# Minibinder edits against an archaeal class II aldolase/adducin domain protein

Target, a class II aldolase/adducin N-terminal domain-containing protein from Candidatus Altarchaeota: MAEEYVGRKFETEFVEGDPPHSEIVGEIISAGKALHAMGLTPENAGNISVRTENGLLITVGGVSKGELNPDDVVEVVDFNFSRVKAVGRKEPSSEVPMHWLIYQCYPMAKAVIHAHDMLAVDNADKLKLTAGVHSTKEMASYGTEDQAYQVVEALKHVQYAVIRGHGIVCMGESLDEALELIINVHKSLKK

Starting binder, 64 residues: MEVDILNGDRIRITFFDDDGDEWVILIYLMRDKDDGEEYIRVIVLNLDDDDDELKVYEFIIDDN

The binder's strands lie against target residues D78 to F81 and helix residues Q104, C105 and Y149, while a binder loop reaches K156 and H157. Residues numbered above 64 are the target's; the rest are the binder's unless stated otherwise. All structures and outcomes here are model predictions, untested by experiment.

## 1. I43->L, E53->W

Strand residue I43 rests against F81 and Y149, and loop residue E53 forms a salt bridge with K137. The mutant scores far below the starting design and is dropped. The model cannot place it reliably, so it is unclear whether reshaping position 43 or losing the charge pair matters more.

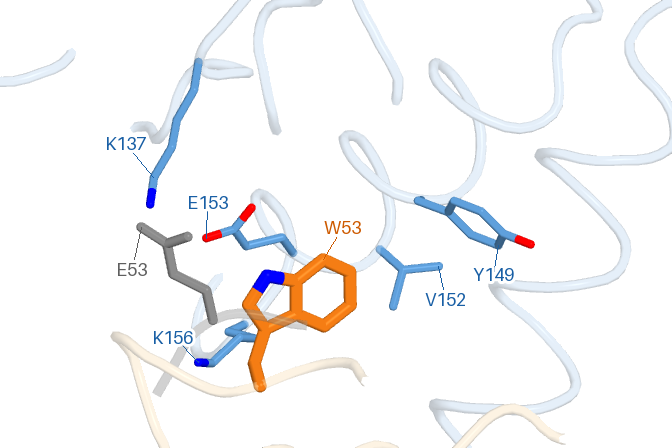
E53->W near target K137, E153 and K156, with the old side chain gray, the new one orange and target residues blue. Here and below, any dashes link polar atoms that lie close in one sampled model; the text follows the consensus of the predictions, so the two can differ.

## 2. R12->V, D49->P, V56->L

On the strands, R12 touches Q104 and V56 touches Y149; the loop backbone at D49 hydrogen-bonds to K156. These edits are predicted to diminish binding sharply and are discarded. No dependable complex emerges, though proline, which is rigid and lacks an amide hydrogen, might disturb the loop.

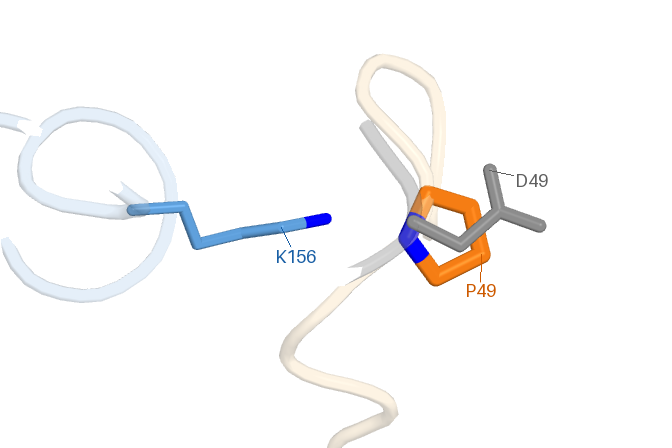
D49->P beside target K156.

## 3. M30->H, I43->E, L47->I

M30 contacts F81, I43 meets F81 and Y149, and loop residue L47 leans on Y106. The mutant is expected to be a weaker binder, so the starting design stays. H30 hydrogen-bonds to the N80 backbone and E43 to Y149, while I47 keeps Y106. Both polar replacements leave F81, suggesting that this ring prefers nonpolar neighbors.

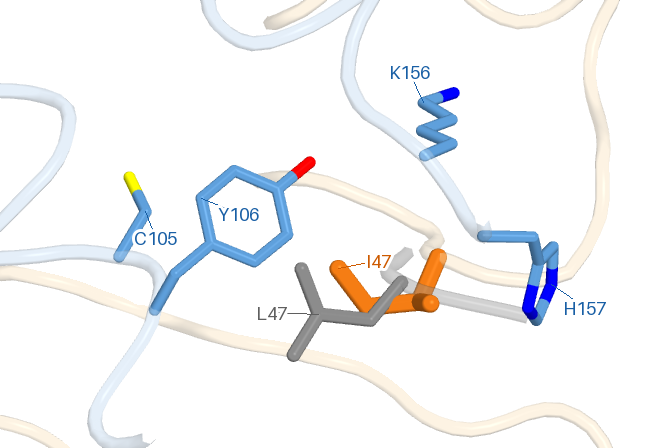
L47->I with target C105, Y106, K156 and H157.

## 4. Y28->F, Y39->K

Y28, on the third strand, lies against N80 and F81; Y39 has no lasting target contact. The pair is computed to be favorable and becomes the running best. F28 additionally reaches F79 and L101, and I43 also gains L101. Removing the hydroxyl may let the ring settle into this nonpolar patch, although K39, still without a partner, could contribute indirectly.

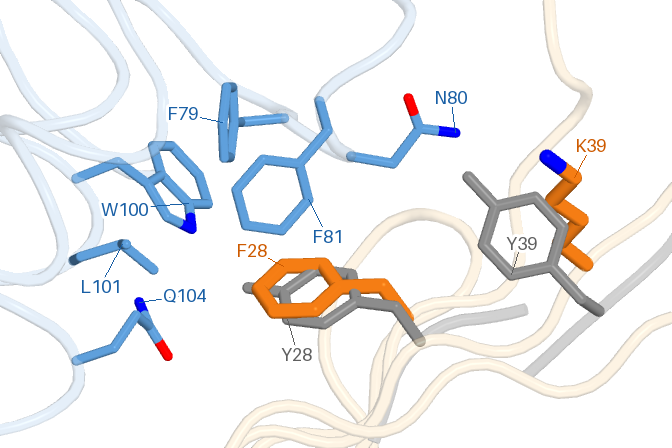
Y28->F and Y39->K, with target F79, N80, F81 and L101.

## 5. R10->I, L29->M, D32->P

R10 forms a salt bridge with D78 and touches W100, the L29 backbone bonds to N80, and D32 grazes S82. The combination is predicted to be deleterious and is set aside. I10 retains only W100, M29 just brushes N80, P32 has no steady partner, and I43 loses L101. Lost polar contacts or a proline in the strand could be responsible.

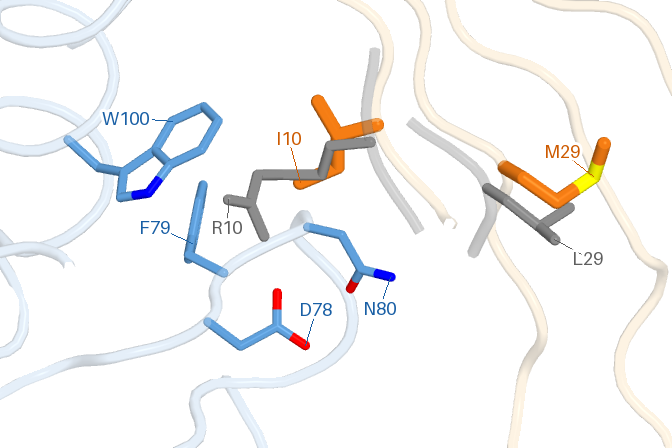
R10->I and L29->M near target D78, N80 and W100.

## 6. D52->F, L54->R

In the long loop, the D52 backbone bonds to K156, while L54 sits against Y149 and V152 and makes a backbone hydrogen bond to E153. This mutant scores far below the running best and is rejected. Its position on the target is uncertain, but a charged arginine plausibly suits the nonpolar surface under L54 poorly.

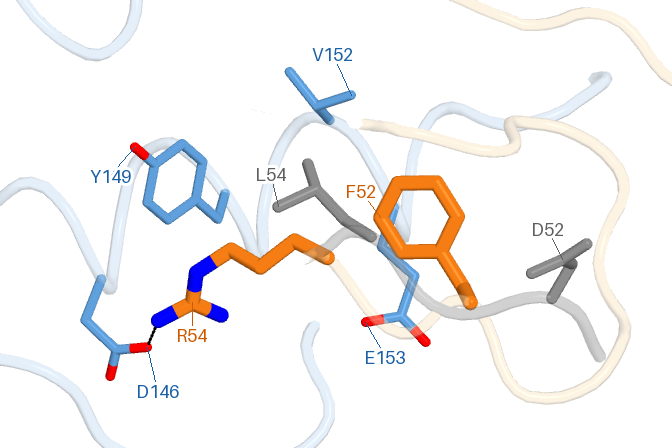
L54->R and D52->F, with target Y149, V152 and E153.

## 7. D9->T, M30->F

Loop residue D9 pairs with R83, and M30 lies over N80 and F81. The edits are predicted to boost binding, and both are carried forward. T9 gives up the salt bridge, F30 keeps methionine's partners, and D34 gains a salt bridge to target K9. A rigid ring may cover F81 better, though neither edit is tested alone.

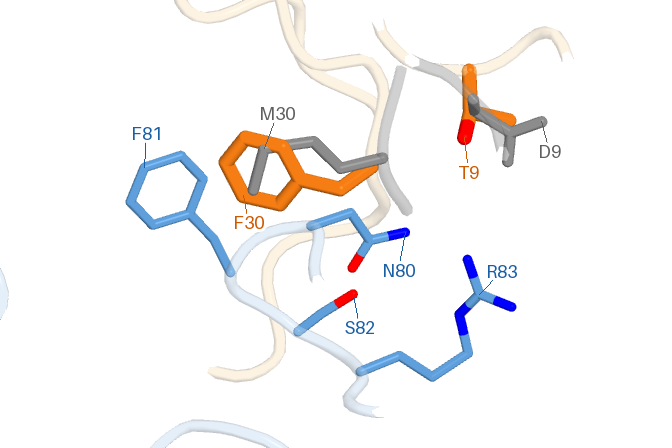
M30->F and D9->T beside target N80, F81, S82 and R83.

## 8. F28->Y, R31->N, E53->Y

F28 contacts F79, N80, F81 and L101, and the R31 backbone bonds to S82. E53 pairs with K137 but also sits near the like-charged E153. The mutant is expected to be a weaker binder and is not kept. Y28 adds a hydrogen bond to W100, N31 preserves the S82 bond, and Y53 trades K137 for Y106, E153 and K156. L45 and N46 lose K156, so the new bonds may not repay the disruption along the loop.

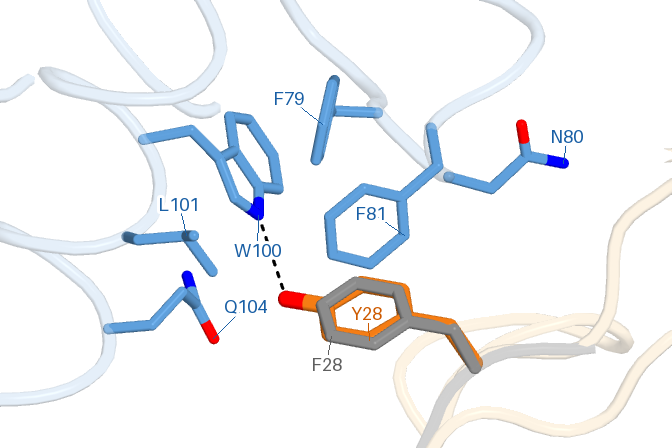
F28->Y among target F79, F81, W100 and L101.

## 9. E2->K, K33->L

E2 has no regular target partner, and loop residue K33 only skims target R8 to E11. The pair is predicted to be neutral, leaving the running best unchanged. L33 settles against target F10, E11 and S82, but L54 loses side-chain contact with E153. These shifts may offset each other.

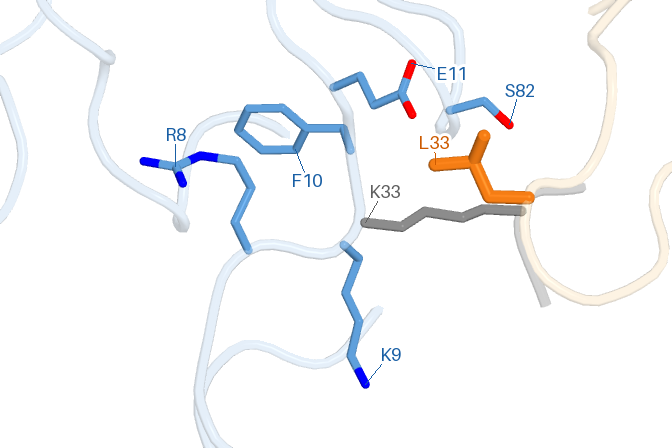
K33->L with target F10, E11 and S82.

## 10. V3->I, N7->S, R10->S

V3 makes no steady contact, N7 hydrogen-bonds to D78, and R10 engages both D78 and the F79 backbone. The mutant scores above the running best and replaces it. S7 keeps the D78 bond, S10 scarcely reaches D78, and L6 now meets Q104. The contacts do not clearly explain the gain, but the R10 salt bridge appears dispensable, so its loss alone is unlikely to explain mutant 5.

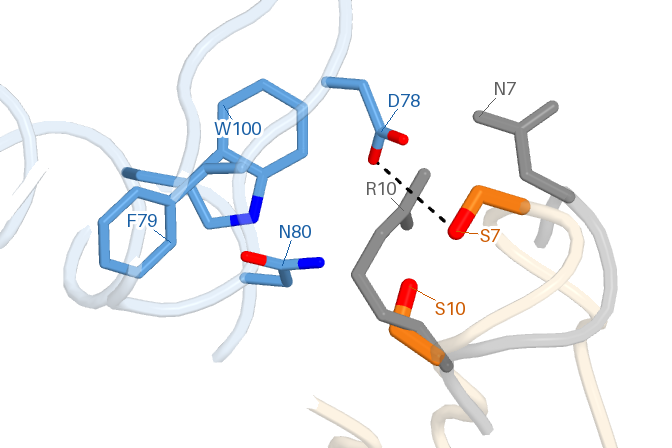
R10->S and N7->S near target D78, F79 and W100.

## 11. L6->I, G8->D, K33->L

L6 touches Q104, and G8 has no stable partner. K33 now lies against target K9 and forms a salt bridge with target E11. The set is predicted to be beneficial and becomes the running best. L33 again covers target F10, E11 and S82, while I6 only brushes W100 and Q104, and D8 sits near the like-charged D78. Leucine's packing may help, but it brought no net gain in mutant 9, so the cause is unresolved.

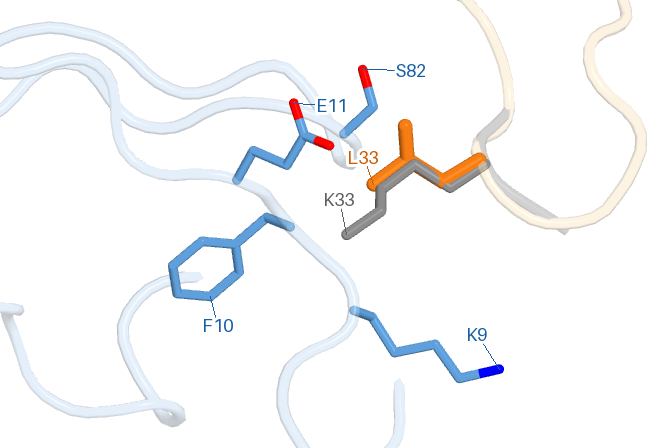
K33->L beside target K9, F10, E11 and S82.

## 12. F28->L, F30->Q

Between them, these two rings cover F79 to S82 and L101. Replacing both is computed to be strongly unfavorable, and they stay. L28 touches only F81 and W100, Q30 swaps its packing for a hydrogen bond to S82, and I43 loses L101. The likely cost is a thinner hydrophobic cluster around F81.

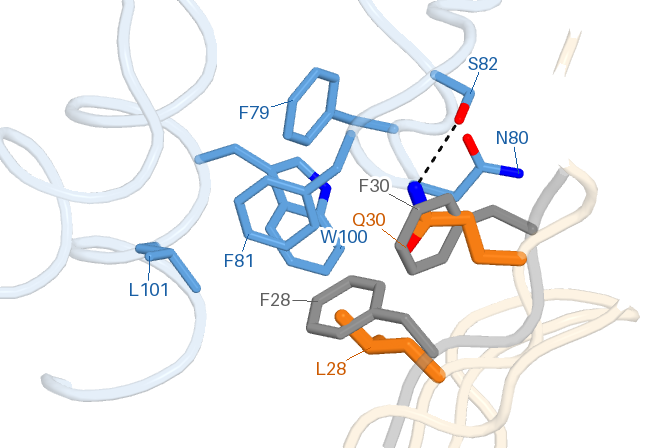
F28->L and F30->Q, with target F81, S82, W100 and L101.

## 13. R12->P, L33->F, L54->N

R12 lies along Q104 and bonds to its backbone, L33 contacts target F10, E11 and S82, and L54 rests on Y149, V152 and E153. The mutant is expected to be a much weaker binder and is dropped. P12 loses the hydrogen bond, and F33 exchanges S82 for target K9. N54 bonds to the Y149 backbone but gives up packing against Y149 and V152. As in mutant 6, a polar residue at 54 may be costly, and proline could also distort the second strand.

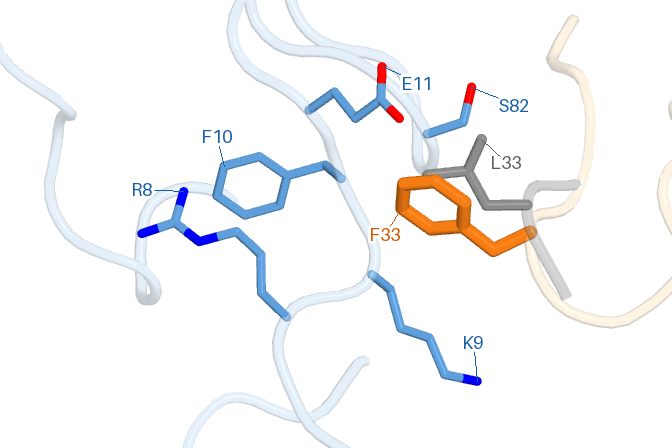
L33->F near target K9, F10, E11 and S82.

## 14. R41->K, D48->V

Strand residue R41 touches F81, pairs with E145 and hydrogen-bonds to Y149; the D48 backbone bonds to H157. The mutant scores about level with the running best and is not adopted. K41 reproduces arginine's contacts, though near the like-charged target R8, and V48 keeps the backbone bond. Preserving these interactions probably accounts for the tolerance.

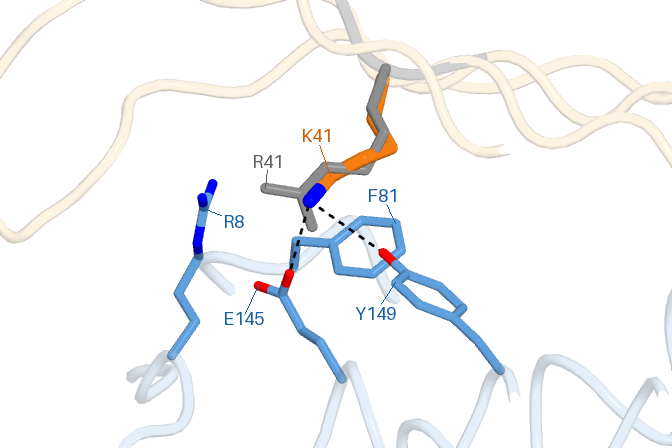
R41->K with target R8, F81, E145 and Y149.

## 15. F30->Q, I43->Y

F30 covers N80, F81 and S82, and I43 fits among F81, L101 and Y149. The edits are predicted to diminish binding greatly and are rejected. Q30 bonds to the N80 backbone but leaves F81, while Y43 bonds to E145 and loses L101 and Y149. F28 also loses F79. New hydrogen bonds again seem a poor exchange for nonpolar packing.

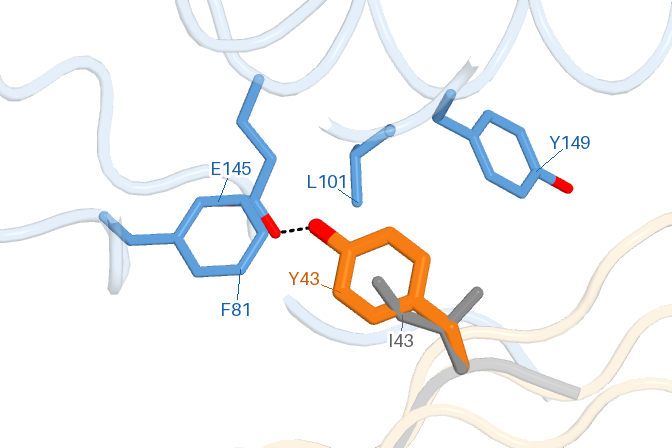
I43->Y among target F81, L101, E145 and Y149.

## The final design and what the target wants

The overall best is mutant 11, which accumulates the edits of mutants 4, 7, 10 and 11. It scores far above the starting design, with a confidently modelled interface.

Final binder: MEIDIISDTSIRITFFDDDGDEWVILIFLFRDLDDGEEKIRVIVLNLDDDDDELKVYEFIIDDN

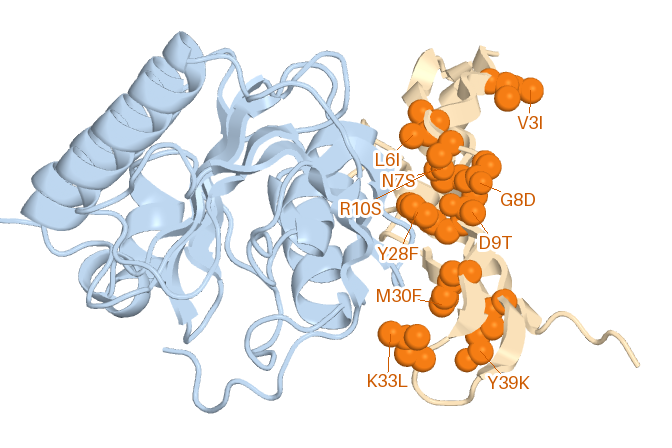
The final complex, with the target pale blue, the binder pale orange and side chains that differ from the start as orange spheres.

Because edits came in groups, each position's preference is an inference. The predictions favor a hydrophobic cluster around target F81, L101 and Y149, built from phenylalanines at binder positions 28 and 30 and isoleucine at 43. They also favor leucine at 54 against Y149 and V152. Every mutant that changes I43 or L54 scores lower, even with the conservative leucine at 43.

Around this core, the predictions favor arginine or lysine at 41 for E145, a small hydrogen-bonding residue at 7 for D78, and an intact loop bonding to K156 and H157. E53, facing K137, and R12, along Q104, are worth retaining, whereas salt bridges from positions 9, 10 and 33 appear optional. The changes to avoid are polar replacements in the hydrophobic cluster or at 54, and prolines in the contacting strands or the long loop.